Designing a nanobody against a PH domain-containing protein

The target is a PH domain-containing protein from an uncultured Methanobacterium species.

Target sequence: MEKENLNKTDEIRKKEIANGIFRAYNVNNRLKNSTLTFQENSLLAVTDAHVLSKKREENNIPYSSIRSFKVHEQGLGKVVEIKTAAKNYKFHLFNTKAFVEFLNKKIK

Starting nanobody sequence: EVQLVESGGGQVETGGSLRLSCQASGSTSSIFFMAWFRQRPGKEREFVATIDSYDGSTTYGSSVKGRFTISRDNAKSTVYLQMNSLKPEDTAVYYCYAFTEYRDSWGQGTQVTVSS

Predicted starting complex, target first:
């Protein structure tokens, strides 16, 4: 049987995903852990500069700047690629279905 | 939650080899990547190597590239660090790390001592 603490962690994760908050990492730099948050007009990516550092990088990705996106299934998880005029982003996520549902609602 | 247990540390002479193991247990399907870090005497903890759960890609710190090899056995939820051509400056406590969907996990560390 799973411990009660594991069930609480799963509940927290489900609530975060329901509110548009996803843990990920940037495939272009494997040491940079990210949190992706759907905001009113942009996707906010807050990325640690290094797993051992408290310095953070913030990238605001306006929905209006997104040219396309797609999901690549590979290995044990899935990568969402987001193409913008300025930069292409690749994030490894586990719950890509929910992520794509949020993203589709925002880019029209 | 993921728990990590390192093993395989010890003493070895300069030029020798050692293989570290890190066994993961618990919610191991939630791991994004596993990594090795080390803390040399009087130094901050530093990056050694990573292996990605997505495509198995590896990355190495510049001081160990060409001498150390990280590998994974998915069936055993175990990551290895093969350390060759060891130098006294490789003396450190080596830590296993996992970045997961829930939270980061660190092992307790295993001592590696390289003598002259």
């Amino acid at each position: 049987m799973e411990k009660e603490n594991l069930n609480k962690t799963d509940e927290i994760r489900k609530k975060e995903i329901a509110n548009g908050i996803f843990r990920a990492y940037n495939v272009n730099n494997r040491l940079k852990n990210s949190t992706l948050t759907f905001q009113e007009n942009s996707l906010l990516a807050v990325t640690d500069a290094h797993v051992l550092s408290k310095k953070r990088e913030e990238n605001n990705i306006p929905y209006s700047s997104i040219r396309s996106f797609k999901v690549h299934e590979q290995g044990l998880g899935k990568v969402v690629e987001i193409k913008t005029a300025a930069k292409n982003y690749k994030f490894h996520l586990f719950n890509t279905k929910a992520f794509v549902e949020f993203l589709n609602k925002k880019i029209k | 939650e993921v728990q990590l247990v390192e093993s395989g540390g010890g003493q070895v002479e300069t030029g020798g080899s050692l293989r570290l193991s890190c066994q993961a247990s618990g919610s191991t399907s939630s791991i994004f990547f596993m990594a090795w870090f080390r803390q040399r005497p009087g130094k901050e903890r530093e990056f050694v190597a990573t292996i990605d759960s997505y495509d198995g890609s590896t990355t190495y710190g510049s001081s160990v590239k060409g001498r150390f090899t990280i590998s994974r056995d998915n069936a055993k939820s175990t990551v290895y660090l093969q350390m060759n051509s060891l130098k006294p400056e490789d003396t450190a406590v080596y830590y296993c790390y996992a970045f997961t969907e829930y939270r980061d996990s660190w092992g307790q560390g295993t001592q590696v001592t390289v003598s002259s």

Every complex described here is a computer model, and every binding outcome is a prediction drawn from such models, not a measurement.

The first mutant is S53L/Y97L/T100Q, with one replacement in the nanobody's CDR2 and two in CDR3 (residues are numbered sequentially along each chain). Its parent, the starting design, has no reliable placement on the target, so the old residues have no known partners. The combination is expected to hurt binding. The mutant cannot be placed either, and the parent stays.

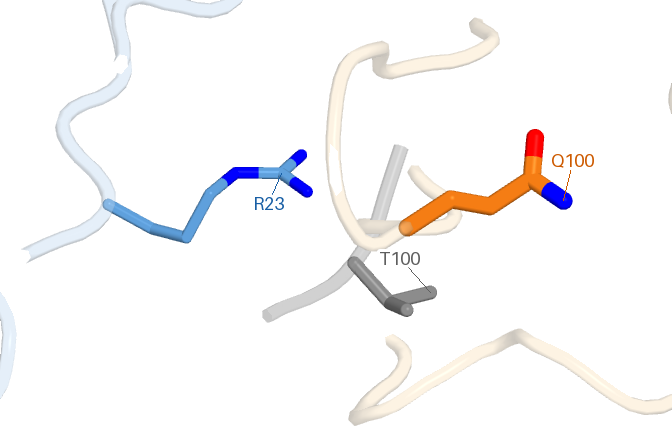
T100Q is shown with target R23, with the old side chain in gray, the new one in orange and target residues in blue. Only one of the repeated predictions is pictured each time, with dashes for its possible hydrogen bonds; the discussion ignores those that don't recur across predictions.

E101G removes an acidic side chain from CDR3, again with no contacts established for the old residue. This is expected to hurt, and the replacement is dropped. No dependable complex emerges. Glycine gives up a charge and loosens the backbone, but nothing here shows whether either matters.

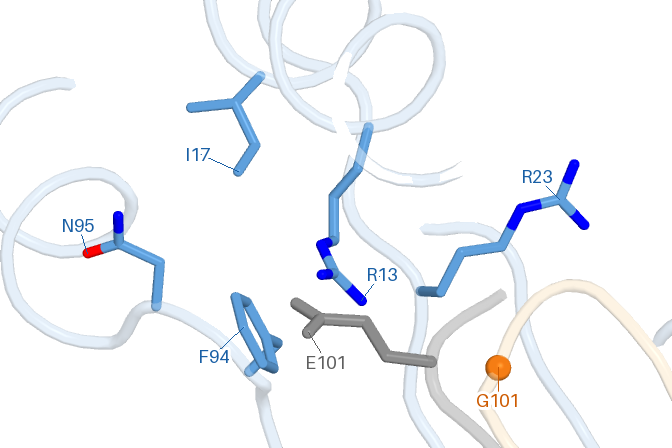
E101G is shown with target R13, I17, R23, F94 and N95.

F32Y/D52E/Y97L adds a hydroxyl in CDR1, lengthens an acid in CDR2 and trades a CDR3 ring for a branched chain. What the old residues touch is unknown. The model expects these changes to hurt, so the parent is kept. With the mutant's position also uncertain, no contact explains the loss.

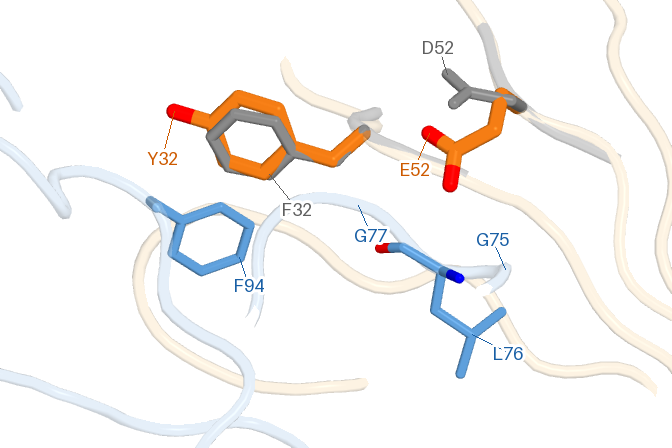
F32Y and D52E are shown with target G75, L76, G77 and F94, with the old binder laid onto the new pose.

D55Y puts a large aromatic residue in place of a small CDR2 acid that has no assigned partner. Predicted binding is essentially unchanged. The tyrosine does not settle the nanobody onto the target and is not retained.

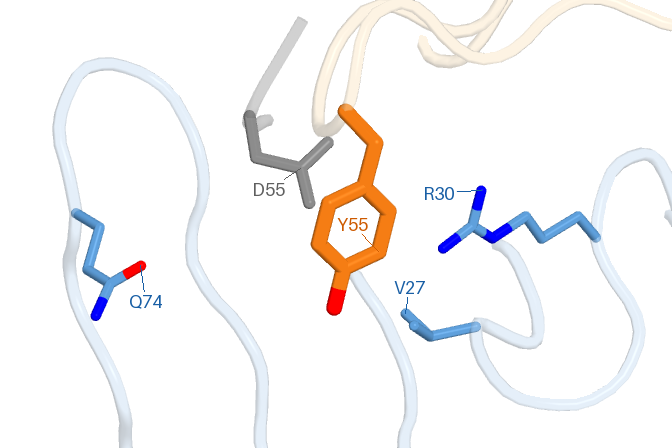
D55Y is shown with target V27, R30 and Q74.

E101Y returns to the CDR3 glutamate, whose contacts are still undefined. This replacement is expected to make little difference, and the parent stands. The complex remains unresolved. Since tyrosine is tolerated where glycine is not, lost charge alone seems unlikely to explain the glycine result.

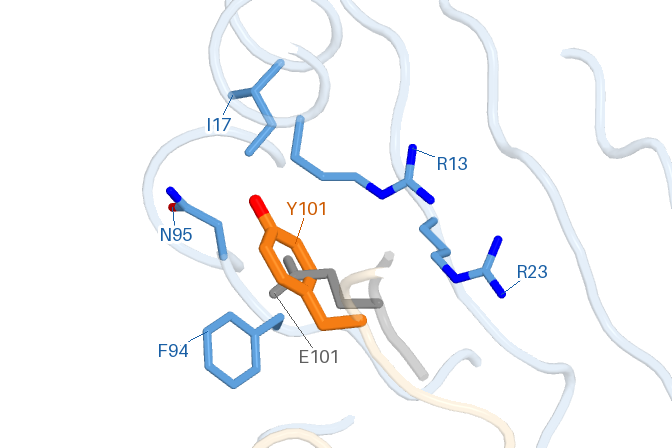
E101Y is shown with target R13, I17, R23, F94 and N95.

S30G/Y54R/Y97R removes a small CDR1 side chain and turns two tyrosines, in CDR2 and CDR3, into arginines. None of the old residues has a known contact. Together the replacements are expected to hurt and are discarded. The models offer no trustworthy interface from which to read a cause.

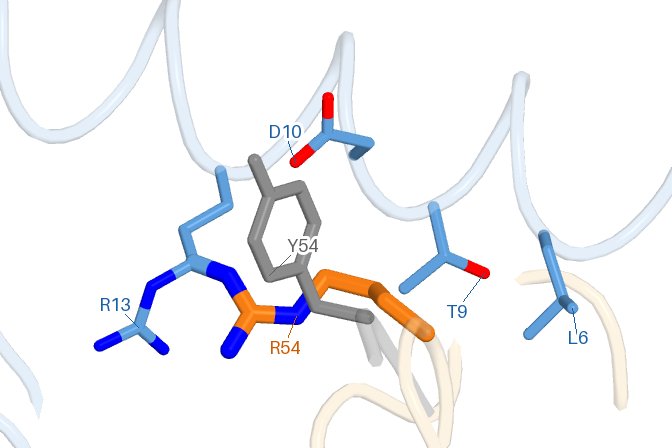
Y54R is shown with target L6, T9, D10 and R13, with the old binder laid onto the new pose.

T50I/T59L/Y97N makes two CDR2 threonines hydrophobic and the CDR3 tyrosine small and polar, in the same unplaced parent. This set is expected to hurt as well, and it is left behind without yielding a clear pose. Every mutant altering binder Y97 so far has fared worse, though always alongside other replacements.

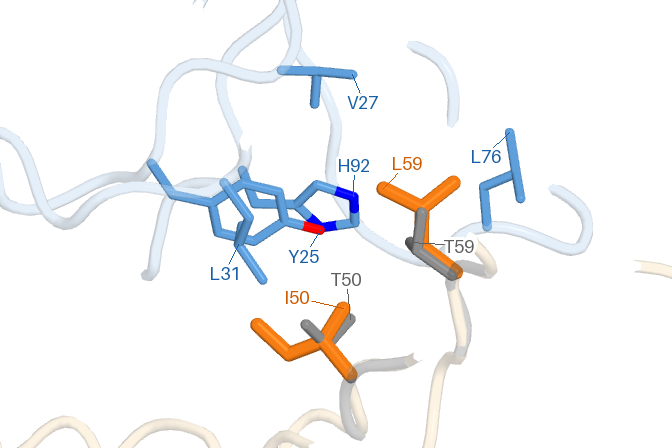
T50I and T59L are shown with target Y25, V27, L31, L76 and H92, with the old binder laid onto the new pose.

I31Y/Y97R/R103Y brings a tyrosine into CDR1 and swaps the positions of a tyrosine and an arginine in CDR3. The original partners are again unknown. The prediction is that this hurts, so the parent remains. The mutant docks no more convincingly, which leaves the cause open.

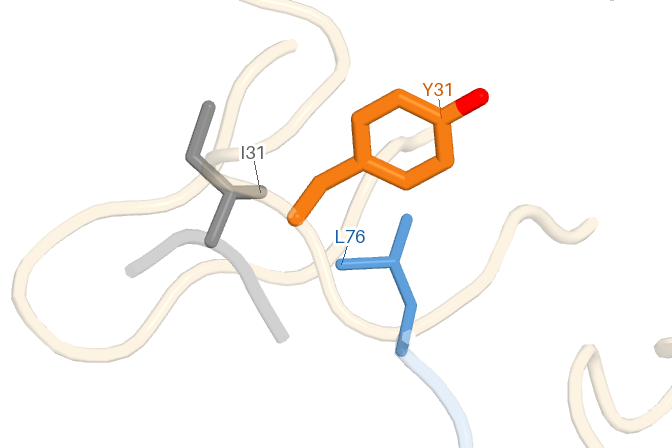
I31Y is shown with target L76.

S29F/F99Y/R103G adds a ring to CDR1, while CDR3 gains a hydroxyl and loses an arginine. These residues have no defined contacts in the parent. The mutant is expected neither to help nor to hurt, and it is not adopted. Its placement is still uncertain, and the replacements could be individually harmless or could offset one another.

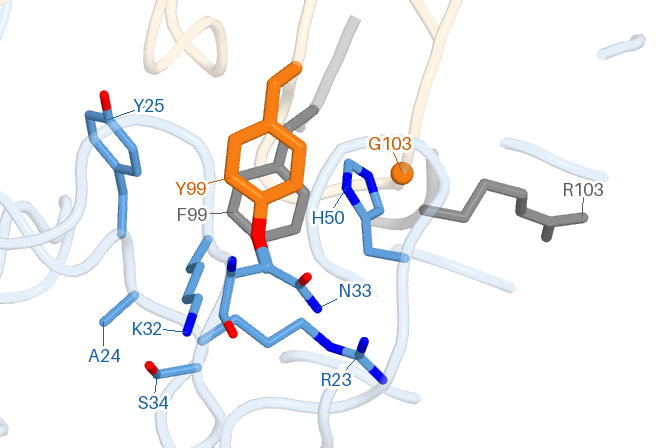
F99Y and R103G are shown with target R23, A24, Y25, K32, N33, S34 and H50.

D52L exchanges a CDR2 aspartate, with no known partner, for a hydrophobic residue of similar size. This is expected to help, and the mutant becomes the new parent. The nanobody now takes up a credible position, with its L52 resting against target Y25 on a strand. Leucine can probably cover that aromatic ring without the cost of stripping water from a charged group.

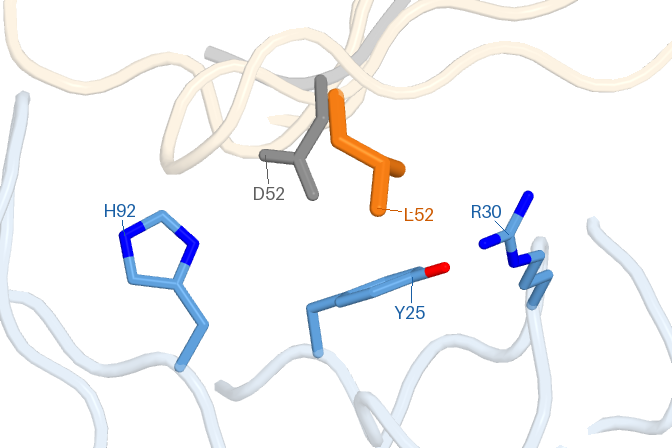
D52L is shown with target Y25, R30 and H92.

Y97R is now made alone on the D52L parent, where the CDR3 tyrosine lies against V51 in a target loop. The replacement is expected to hurt and is not kept. The defined binding position disappears. A broad ring likely suits the nonpolar valine better than a flexible, charged chain does, a reading consistent with the earlier mutants carrying leucine, asparagine or arginine here.

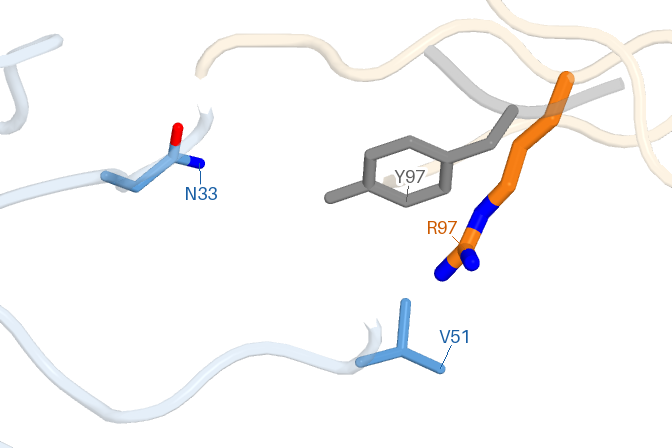
Y97R is shown with target N33 and V51.

Y54E/F99L/E101Q alters CDR2 and CDR3 together. In the parent, Y54 leans on target V27, V79 and H92, and F99 on target R23 and N33. Binder E101 forms a salt bridge with target R13, a hydrogen bond to N95, and backbone hydrogen bonds to R13 and R23. The combination is expected to hurt badly, so the parent stays. No reliable complex survives. An acid facing valines, a missing ring and a neutralized salt bridge could each contribute, but their effects cannot be separated.

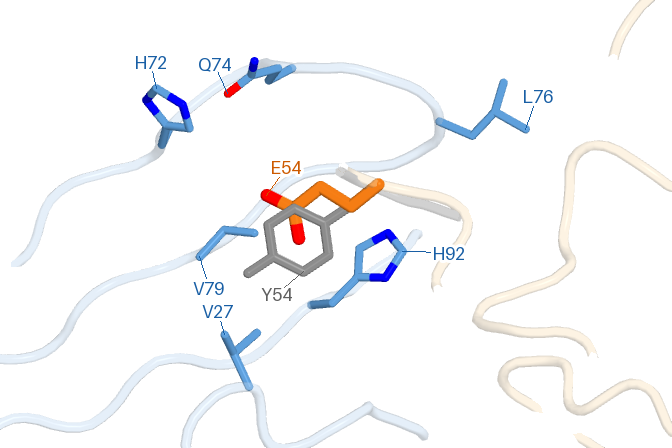
Y54E is shown with target V27, H72, Q74, L76, V79 and H92, with the mutant laid onto the parent's pose.

Y54S changes only the CDR2 tyrosine that meets target V27, V79 and H92. On its own it is expected to hurt, and the tyrosine is kept. The model can no longer place the nanobody with confidence. Serine retains a hydroxyl but cannot span this largely nonpolar patch, suggesting that the ring is what matters. The mutants with arginine or glutamate here also lack that ring.

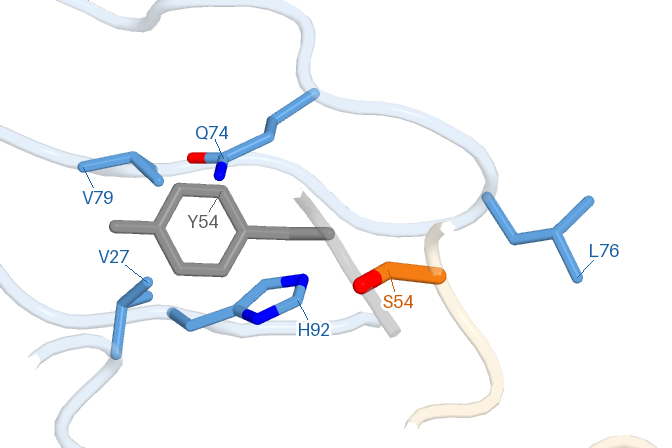
Y54S is shown with target V27, Q74, L76, V79 and H92.

F32I replaces the CDR1 phenylalanine that nestles among target R23, A24, Y25, H92 and F94. This single replacement is expected to hurt severely and is rejected. The pose dissolves even though the side chain remains hydrophobic. Shape is the likely issue, since a short, branched isoleucine cannot present a flat face to the surrounding rings and arginine.

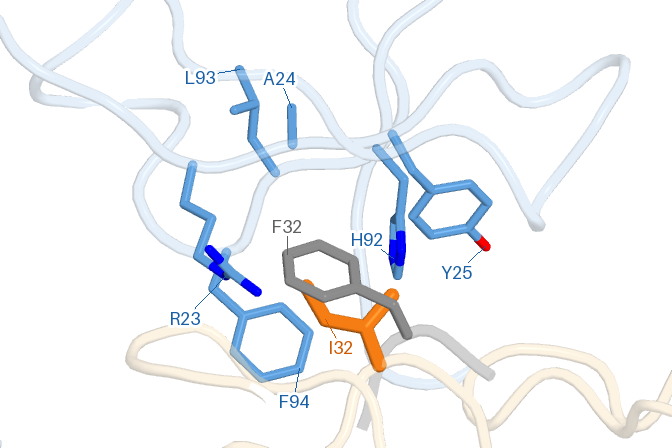
F32I is shown with target R23, A24, Y25, H92, L93 and F94.

Y102W enlarges the CDR3 aromatic residue that sits against R13 on a target helix. No appreciable change in binding is expected, and the parent keeps its tyrosine. The tryptophan touches target T9 as well as R13, and its backbone makes a hydrogen bond to target R23. The site appears to have room for either ring, but the added contacts bring no predicted gain.

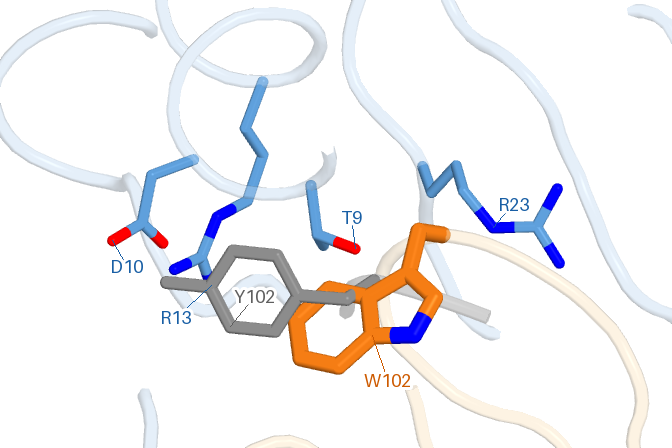
Y102W is shown with target T9, D10, R13 and R23.

F32M/T59E/E101L touches all three CDRs. Binder F32 occupies the site around target Y25, H92 and F94, T59 hydrogen bonds to target R30, and E101 holds the salt bridge to target R13 along with its hydrogen bonds. These replacements are expected to hurt and go no further. The mutant has no settled position, so any pairing of the new E59 with target R30 is unsupported. Losing the ring or the salt bridge could be responsible.

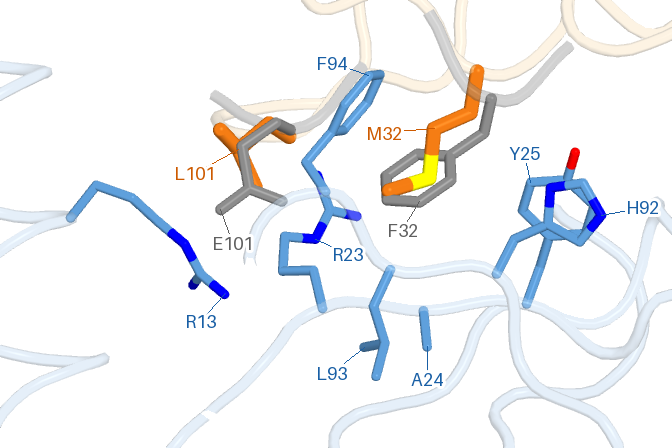
F32M and E101L are shown with target R13, R23, A24, Y25, H92, L93 and F94.

F32I/L52W/S57T changes the same CDR1 phenylalanine along with two CDR2 residues. The parent's F32 and L52 both contact target Y25, while its S57 only grazes target R30. The mutant is expected to hurt binding greatly, and the parent is retained. Again the complex becomes uncertain. F32I causes a large loss by itself, so this says little about the tryptophan or threonine, except that they do not rescue it.

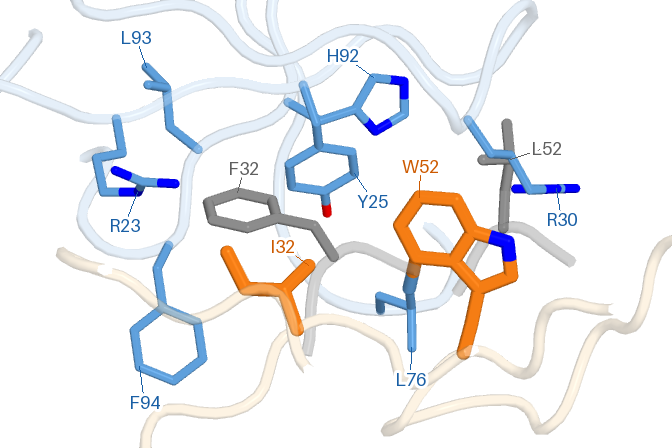
F32I and L52W are shown with target R23, Y25, R30, L76, H92, L93 and F94.

D55N/F99R/T100D neutralizes a CDR2 acid and puts opposite charges side by side in CDR3. In the parent, D55 has no lasting contact, F99 lies against target R23 and N33, and the T100 backbone hydrogen bonds to target R23. The combination is expected to help greatly and becomes the parent.

The nanobody shifts on the target. Its N55 brushes target Q74, R99 rests against target H50, and D100 has no persistent partner. Binder Y102 gains contact with target I12 and a hydrogen bond to target E16. Binder E101 now lies along target R23, giving up its backbone hydrogen bond to that residue and its hydrogen bond to N95, while framework R45 leaves target L52. The gain may come from CDR3 sitting better against the helix, but no single replacement can be given the credit.

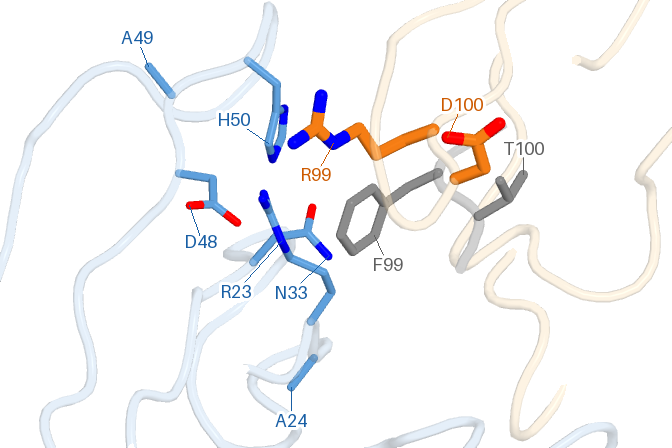
F99R and T100D are shown with target R23, A24, N33, D48, A49 and H50.

The best design overall is therefore D52L/D55N/F99R/T100D. It is predicted to bind far better than the starting nanobody, and its modelled interface is moderately confident.

Final nanobody sequence: EVQLVESGGGQVETGGSLRLSCQASGSTSSIFFMAWFRQRPGKEREFVATILSYNGSTTYGSSVKGRFTISRDNAKSTVYLQMNSLKPEDTAVYYCYARDEYRDSWGQGTQVTVSS

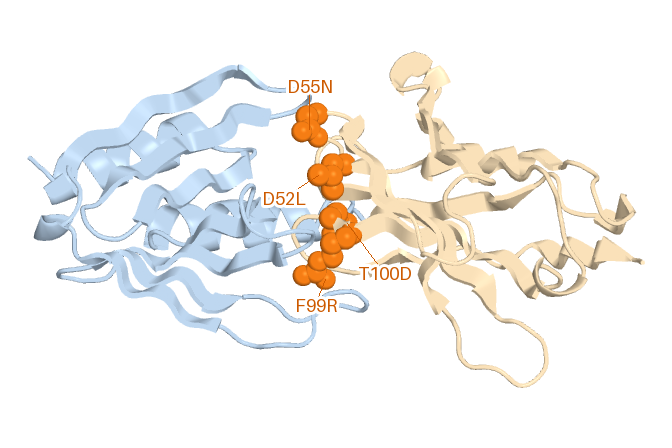
The final complex is shown with the target in pale blue, the binder in pale orange and the side chains that differ from the start as orange spheres.

Against this target, the predictions favor aromatic and hydrophobic cover of the surface around target Y25, H92 and F94. The best-supported choices are phenylalanine at binder position 32, leucine at 52 against target Y25, and tyrosine at 54 reaching target V27 and V79. Tyrosine is also favored at binder position 97, where it joins framework F37 and W106 around target V51. Binder F33 and F47 add contact with target L52, although neither is tested by replacement.

At the target helix, the models favor an aromatic residue at binder position 102. Tryptophan is tolerated there before the shift, and the final tyrosine hydrogen bonds to target E16. Binder E101 keeps its salt bridge to target R13 and is sensible to retain, though it is never replaced alone in a well-placed parent. Binder N55, R99 and D100 are supported only as a set.

The predictions argue against isoleucine at binder position 32, aspartate at 52, serine at 54, arginine at 97 and, with less structural support, glycine at 101. Above all, they favor keeping the rings at 32, 54 and 97, where even a substitute that stays hydrophobic may not fit the surface.